Side-chain edits in a nanobody against a methyltransferase

The target is a class I SAM-dependent methyltransferase.

Target sequence: MSQSQKNSAAPNEKLSFLESLARDVALVLKSLGGSAHQNVVIDCVAAMKRNRGEPVAPDLRNAVVEAFERYSQWFTRPFGEGSMRWALIAEPG

Starting nanobody, numbered sequentially like the target: EVQLVESGGGLVQPGRSLTLSCAASGFTNNDDFLGWYRQAPGKQRELVAAILGTHLFYIDSVRGRFTISRDNAKNSIYLQMNSLRPEDTALYYCARIDIDDSFQEDLYYWGQGTQVTVSS

The two are predicted to dock like this:
Amino acid sequence: MSQSQKNSAAPNEKLSFLESLARDVALVLKSLGGSAHQNVVIDCVAAMKRNRGEPVAPDLRNAVVEAFERYSQWFTRPFGEGSMRWALIAEPG
Amino acid sequence: EVQLVESGGGLVQPGRSLTLSCAASGFTNNDDFLGWYRQAPGKQRELVAAILGTHLFYIDSVRGRFTISRDNAKNSIYLQMNSLRPEDTALYYCARIDIDDSFQEDLYYWGQGTQVTVSS
Repeated sequence: MSQSQKNSAAPNEKLSFLESLARDVALVLKSLGGSAHQNVVIDCVAAMKRNRGEPVAPDLRNAVVEAFERYSQWFTRPFGEGSMRWALIAEPG
Repeated sequence: EVQLVESGGGLVQPGRSLTLSCAASGFTNNDDFLGWYRQAPGKQRELVAAILGTHLFYIDSVRGRFTISRDNAKNSIYLQMNSLRPEDTALYYCARIDIDDSFQEDLYYWGQGTQVTVSS
């Protein structure tokens, strides 16, 4: 994890949130053996967030899918375009 | 045809234990996602514990108290629930996701649920 300011704090709060979500998604995938259907991942992440006392926004599904798509260095679709199954291909640094 | 039938629910005092069972037919292998979910009145159904092959997931509030397991010889999935608390009161469902069908929203197969009530 870099200590340097690659991102300005205020203008990049959305990106920081999405990266934090992607890290939770990666943790879930790792715990499940490296791959899962996105609905399973969403269920696990929602459960984790509720257990931590964090709000679960109505748009969590869309945010998780965006995290999968935006962090393609960590995630892939092993069954190709249109599949709802995702796999971890690298762990977040 | 995939069918899931839960059993083992009941009324128990806090601190006691229950074992839930899910008799399953149509399982193909250990790679299927198998989960226990619960739904309290007025709340969303939530994942509690899951097994995918040999990999396990638990929400933190049940970790150390609940254990999910699978017995392939009996085509059965279990949830051992120890140190039960009133907040564990819910209708418990087992669920399965077919790992060979990654393109459909309706991948889950659900049982009818078994009620767990923890009350003094």

None of these binders has been made or tested; all structures and outcomes are computed predictions.

The first candidate edits the binder with Ile59→His in CDR2 and Glu105→Tyr in CDR3. Ile59 rests on target Ala47, while Glu105 grazes target Asn39. Engineered into the starting design, our incumbent, the pair greatly loosens predicted binding. No reliable pose emerges, so contacts cannot explain the loss, though polar histidine may suit alanine's methyl group poorly.

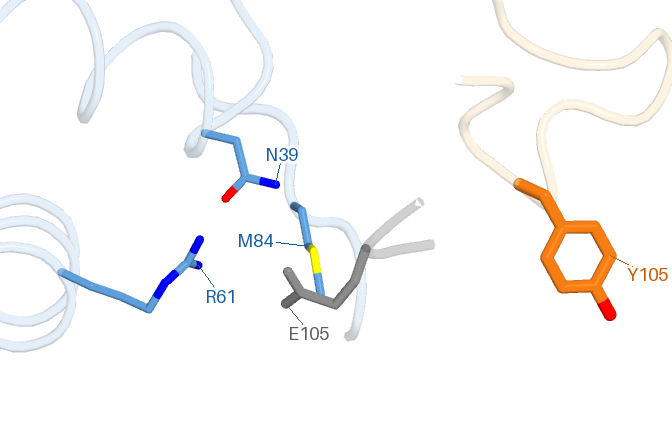
Glu105→Tyr overlaid on the incumbent's pose, with the old side chain gray, the new one orange, and target Asn39, Arg61 and Met84 blue. Each close-up shows one of several predicted models, with close polar atoms joined by dashes; the text goes by what most predictions agree on, which may be fewer bonds.

Next come His55→Phe, Ile59→Thr and Glu105→Asp. His55, in CDR2, lies against target Leu32 and Gly33. This form is predicted to grip much less tightly than the incumbent. Phe55 meets target Ser31, Leu32 and Cys44, and Asp105 forms a salt bridge with target Arg61. However, Thr59, Phe57 and Ser61 release target Ala47, Met48 and Asn51, respectively, and these losses along one helix probably outweigh the gains.

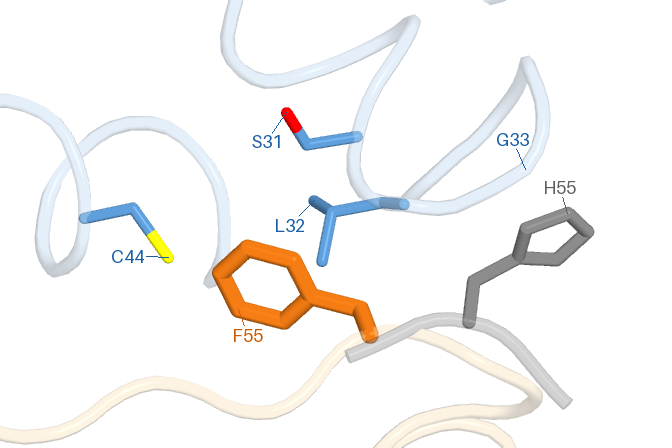
His55→Phe beside target Ser31, Leu32, Gly33 and Cys44.

His55→Arg is paired with Gln104→Glu, at a CDR3 residue that brushes target Met84. The variant performs worse than the incumbent in the prediction. Arg55 keeps histidine's partners and Glu104 has no stable contact, changes too small to explain the decline.

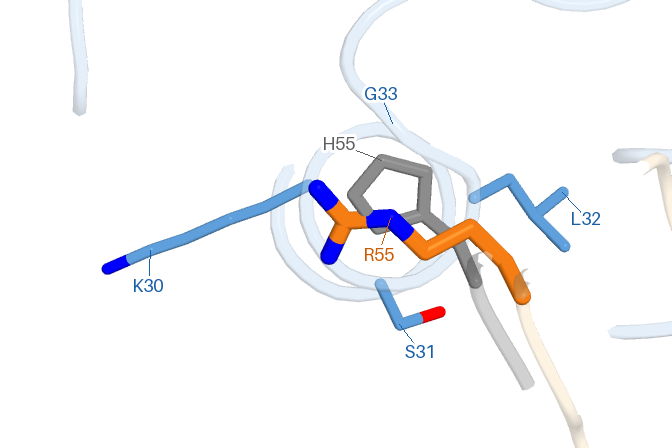
His55→Arg beside target Lys30, Ser31, Leu32 and Gly33.

Another candidate combines His55→Arg, Phe57→Leu and Ser102→Asp. Phe57, in CDR2, covers target Cys44 and Met48; Ser102, in CDR3, has no regular partner. Computationally, it binds very unfavorably compared with the incumbent. Its placement is uncertain. Since Arg55 allowed a pose before, losing the ring over this hydrophobic patch is a plausible cause.

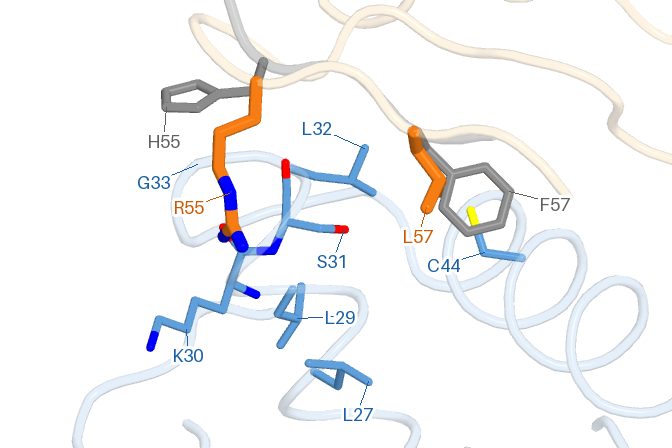
Phe57→Leu and His55→Arg overlaid on the incumbent's pose, near target Leu32, Gly33 and Cys44.

Phe57→Ile, Ile59→Leu and Glu105→Tyr alter the residues facing target Cys44, Met48, Ala47 and Asn39. Once they are made, the modelled interaction is severely undermined. There is no dependable pose. Both CDR2 replacements remain hydrophobic, suggesting that shape matters, although Tyr105 could also be responsible.

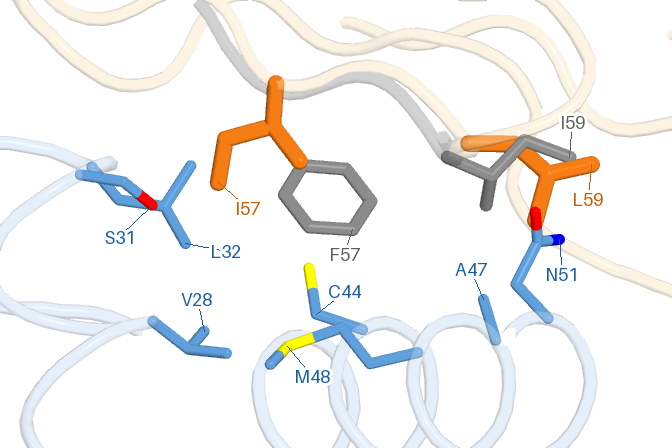
Phe57→Ile and Ile59→Leu overlaid on the incumbent's pose, near target Cys44, Ala47 and Met48.

Phe103→Asn and Tyr108→Leu change two CDR3 aromatics. Phe103 lies on target loop residues Gly82 and Ser83, while Tyr108 touches target Asn39 and hydrogen-bonds to target Asp43. Predicted affinity trails the incumbent's by a wide margin. No clear binding mode remains. Asparagine lacks the broad ring and leucine lacks the hydroxyl, and either loss could matter.

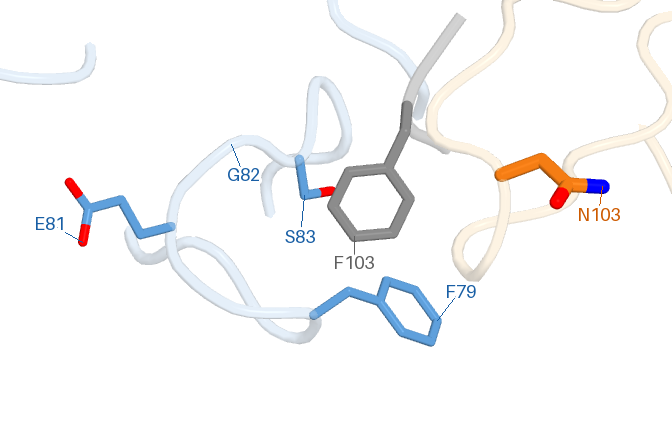
Phe103→Asn overlaid on the incumbent's pose, near target Phe79, Gly82 and Ser83.

Ile59→Gln, Ile99→Asp and Glu105→Trp follow. Ile99, in CDR3, only skims target Arg85. Built into the incumbent, these edits loosen predicted binding. Asp99 gains a salt bridge to that arginine, Gln59 still meets target Ala47, and Trp105 makes only glancing contacts. The cost may lie in Phe57 leaving target Met48 and Ser61 losing a hydrogen bond to target Asn51.

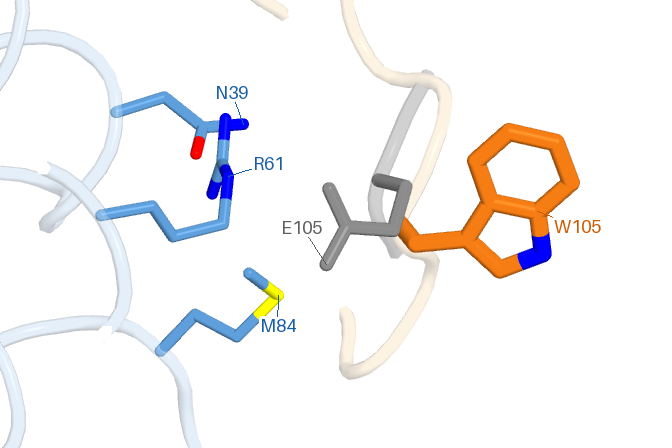
Glu105→Trp beside target Asn39, Arg61 and Met84.

Glu105→Leu and Tyr108→Leu replace two neighbors of target Asn39. This form is expected to grip far less tightly than the incumbent. It cannot be placed reliably. Leucine cannot reproduce tyrosine's hydrogen bond to target Asp43, a possible cause that the paired edit leaves unproven.

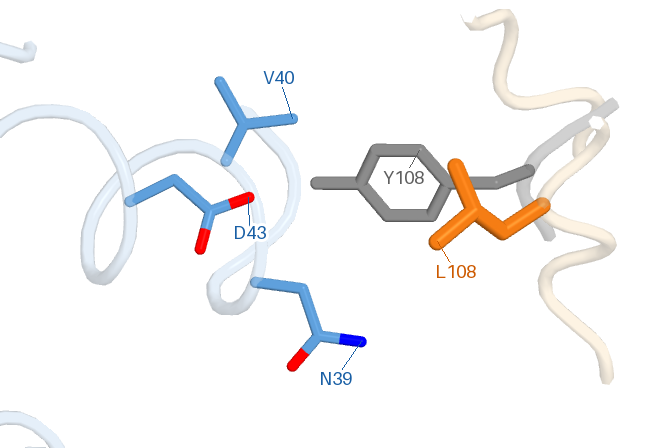
Tyr108→Leu beside target Asn39, Val40 and Asp43.

Ile59→Leu now accompanies Leu107→Tyr, at a CDR3 residue resting on target His37. The variant is predicted to perform worse than the incumbent. Tyr107 finds no lasting partner. Leu59 keeps target Ala47, yet Phe57 loses target Met48 and Ser61 loses target Asn51. Similar losses accompanied threonine and glutamine at 59, so isoleucine's shape may help seat this whole stretch.

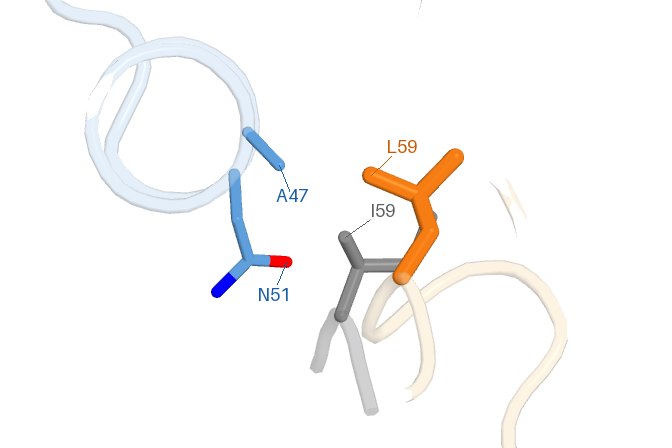
Ile59→Leu beside target Ala47 and Asn51.

Phe57→Tyr and Phe103→Leu edit the ring on target Cys44 and Met48 and the ring on target Gly82 and Ser83. In the computation, this candidate binds much less favorably than the incumbent. The pose is unresolved. A hydroxyl may be unwelcome in the hydrophobic patch, or leucine may cover the loop poorly.

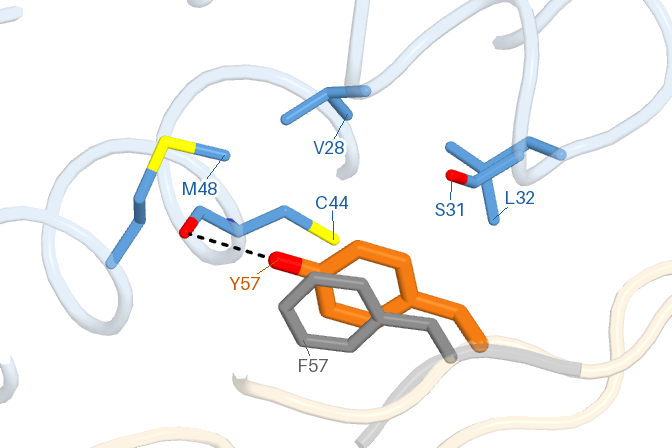
Phe57→Tyr beside target Val28, Leu32, Cys44 and Met48.

The next candidate carries His55→Tyr, Leu56→Asp and Tyr108→Ile. Leu56, in CDR2, lightly touches target Ser31. With these edits, the predicted interaction is greatly weakened. No trustworthy pose is available to explain why, though removing Tyr108 again coincides with a large loss.

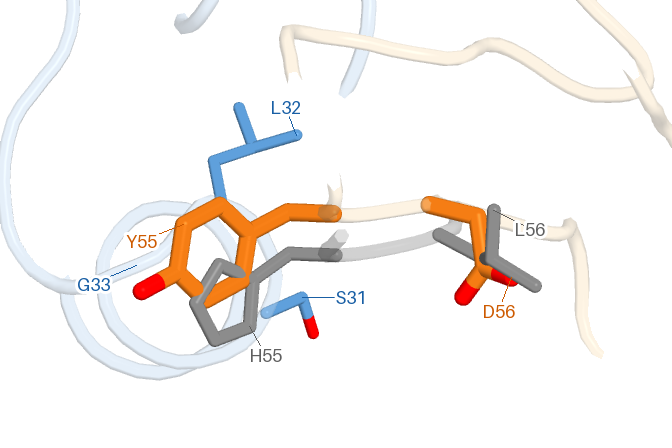
His55→Tyr and Leu56→Asp beside target Ser31, Leu32 and Gly33.

Leu52→Arg, Ser102→Asp and Leu107→Ala come together. Leu52, in CDR2, leans on target Leu32. Predicted affinity roughly equals that of the incumbent, which stays. Arg52 hydrogen-bonds to the backbone of target Leu32 and Ser35 but approaches the like-charged target Arg85. Asp102 forms a salt bridge with that arginine and a backbone hydrogen bond with target Met84, while Ala107 scarcely reaches target His37. Gains and costs may cancel.

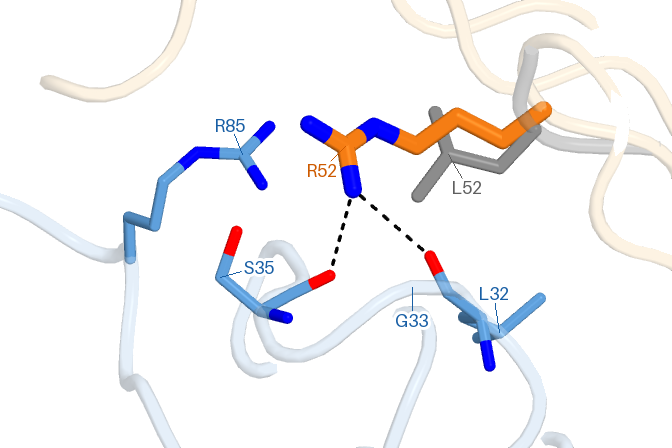
Leu52→Arg beside target Leu32, Ser35 and Arg85.

Phe33→Arg, in CDR1, and Ile59→Ala change the residues resting on target Val40 and Ala47. Introduced into the incumbent, they sharply loosen predicted binding. No convincing pose results. Placing a charge against valine and shrinking Ile59 could each sacrifice hydrophobic packing.

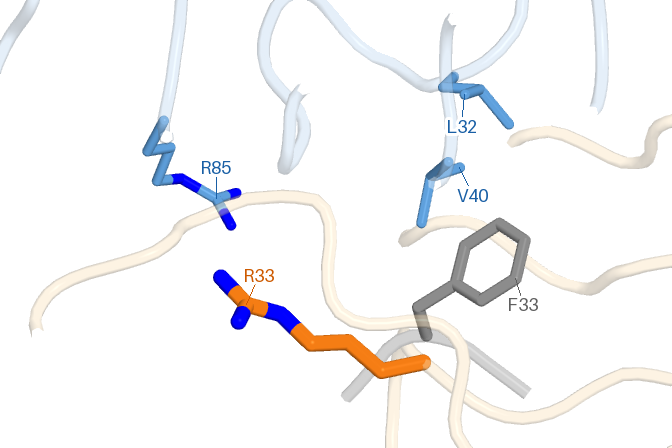
Phe33→Arg overlaid on the incumbent's pose, near target Leu32, Val40 and Arg85.

Ile97→Val shortens a CDR3 residue touching target Val40, and Ser102→Asp adds charge at an unengaged position. This form is predicted to grip more tightly and becomes the incumbent. Neither new residue holds a steady contact, but Ile99 now lies against target His37. The loop may settle differently, although the contacts single out neither edit.

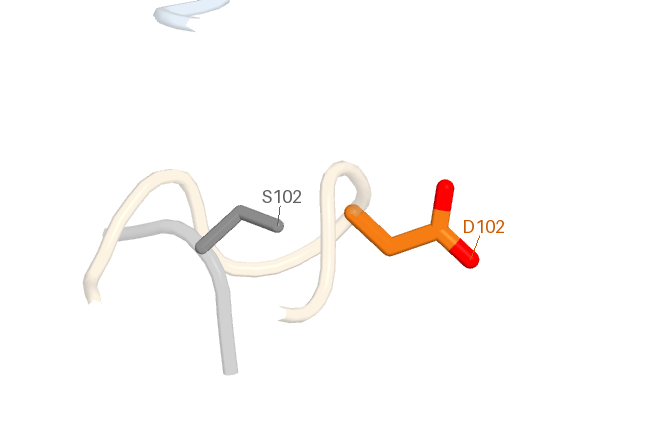
Ser102→Asp with the old binder overlaid on the new pose and no target residue close enough to draw.

On this background come Ile99→Glu, Gln104→Glu and Asp106→Glu. Ile99 contacts target His37, Gln104 grazes target His37 and Met84, and Asp106 touches target His37 and hydrogen-bonds to target Asn39. The variant performs better than the incumbent in the prediction, and all three edits carry forward. Glu99 forms a salt bridge with target Arg85 and Val97 reaches target Val40, while Glu104 and Glu106 have no firm partners. The charge pair may help, but it accompanied a loss in the Asp99 candidate, so context probably matters.

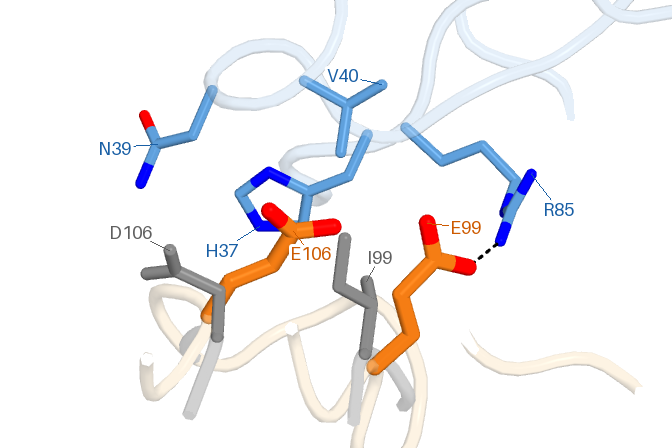
Ile99→Glu and Asp106→Glu beside target His37, Asn39, Val40 and Arg85.

Glu99→Ile then reverts the residue paired with target Arg85, while Glu106→Pro replaces one without a partner. Once both are made, the modelled interaction is strengthened, giving a new incumbent. Ile99 returns to target His37, and Pro106 nestles against target His37 and Asn39. Unedited Glu105 gains a hydrogen bond to target Asn39, a salt bridge to target Arg61 and contact with target Met84, though binder Tyr37 loses its packing against target Asp43. Proline restricts the backbone and may hold CDR3 in a suitable shape, but its effect is not isolated.

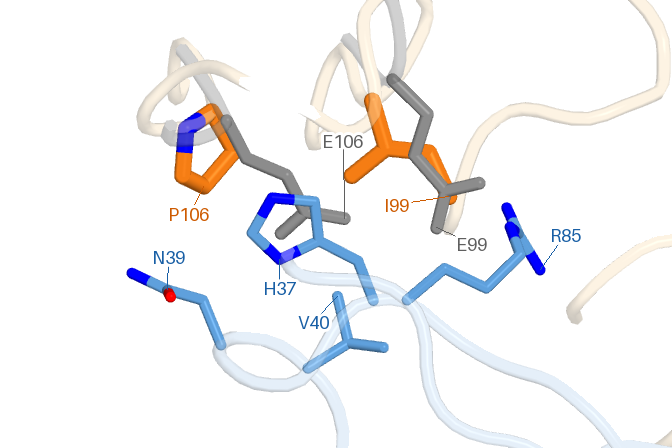
Glu99→Ile and Glu106→Pro beside target His37, Asn39, Val40 and Arg85.

This candidate is the best overall, with far better predicted binding than the start. It retains Ile97→Val, Ser102→Asp, Gln104→Glu and Asp106→Pro.

Final sequence: EVQLVESGGGLVQPGRSLTLSCAASGFTNNDDFLGWYRQAPGKQRELVAAILGTHLFYIDSVRGRFTISRDNAKNSIYLQMNSLRPEDTALYYCARVDIDDDFEEPLYYWGQGTQVTVSS

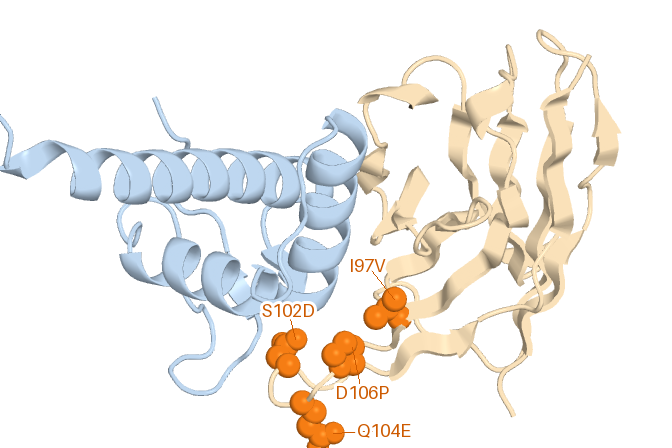
The final complex, with the target pale blue, the binder pale orange and side chains that differ from the start as orange spheres.

The predictions favor hydrophobic cover on the target's helices: binder Phe33 and Val97 on target Val40, Leu52 on target Leu32, Phe57 on target Cys44 and Met48, and Ile59 on target Ala47. Hydrogen bonds border this patch, from binder Tyr37 and Tyr108 to target Asp43, Gln44 to target Arg50, and Asp60 and Ser61 to target Asn51.

In CDR3, they favor nonpolar Ile99 and Pro106 around target His37 and aromatic Phe103 on target Phe79, Gly82 and Ser83. Acids suit binder positions 102 and 105, which pair with target Arg85 and Arg61 in the final model. The predictions argue against replacing binder Phe33, His55, Phe57, Ile59, Phe103 or Tyr108, although each was changed only alongside other edits, and against accepting a new salt bridge at the expense of contacts with target Met48 and Asn51.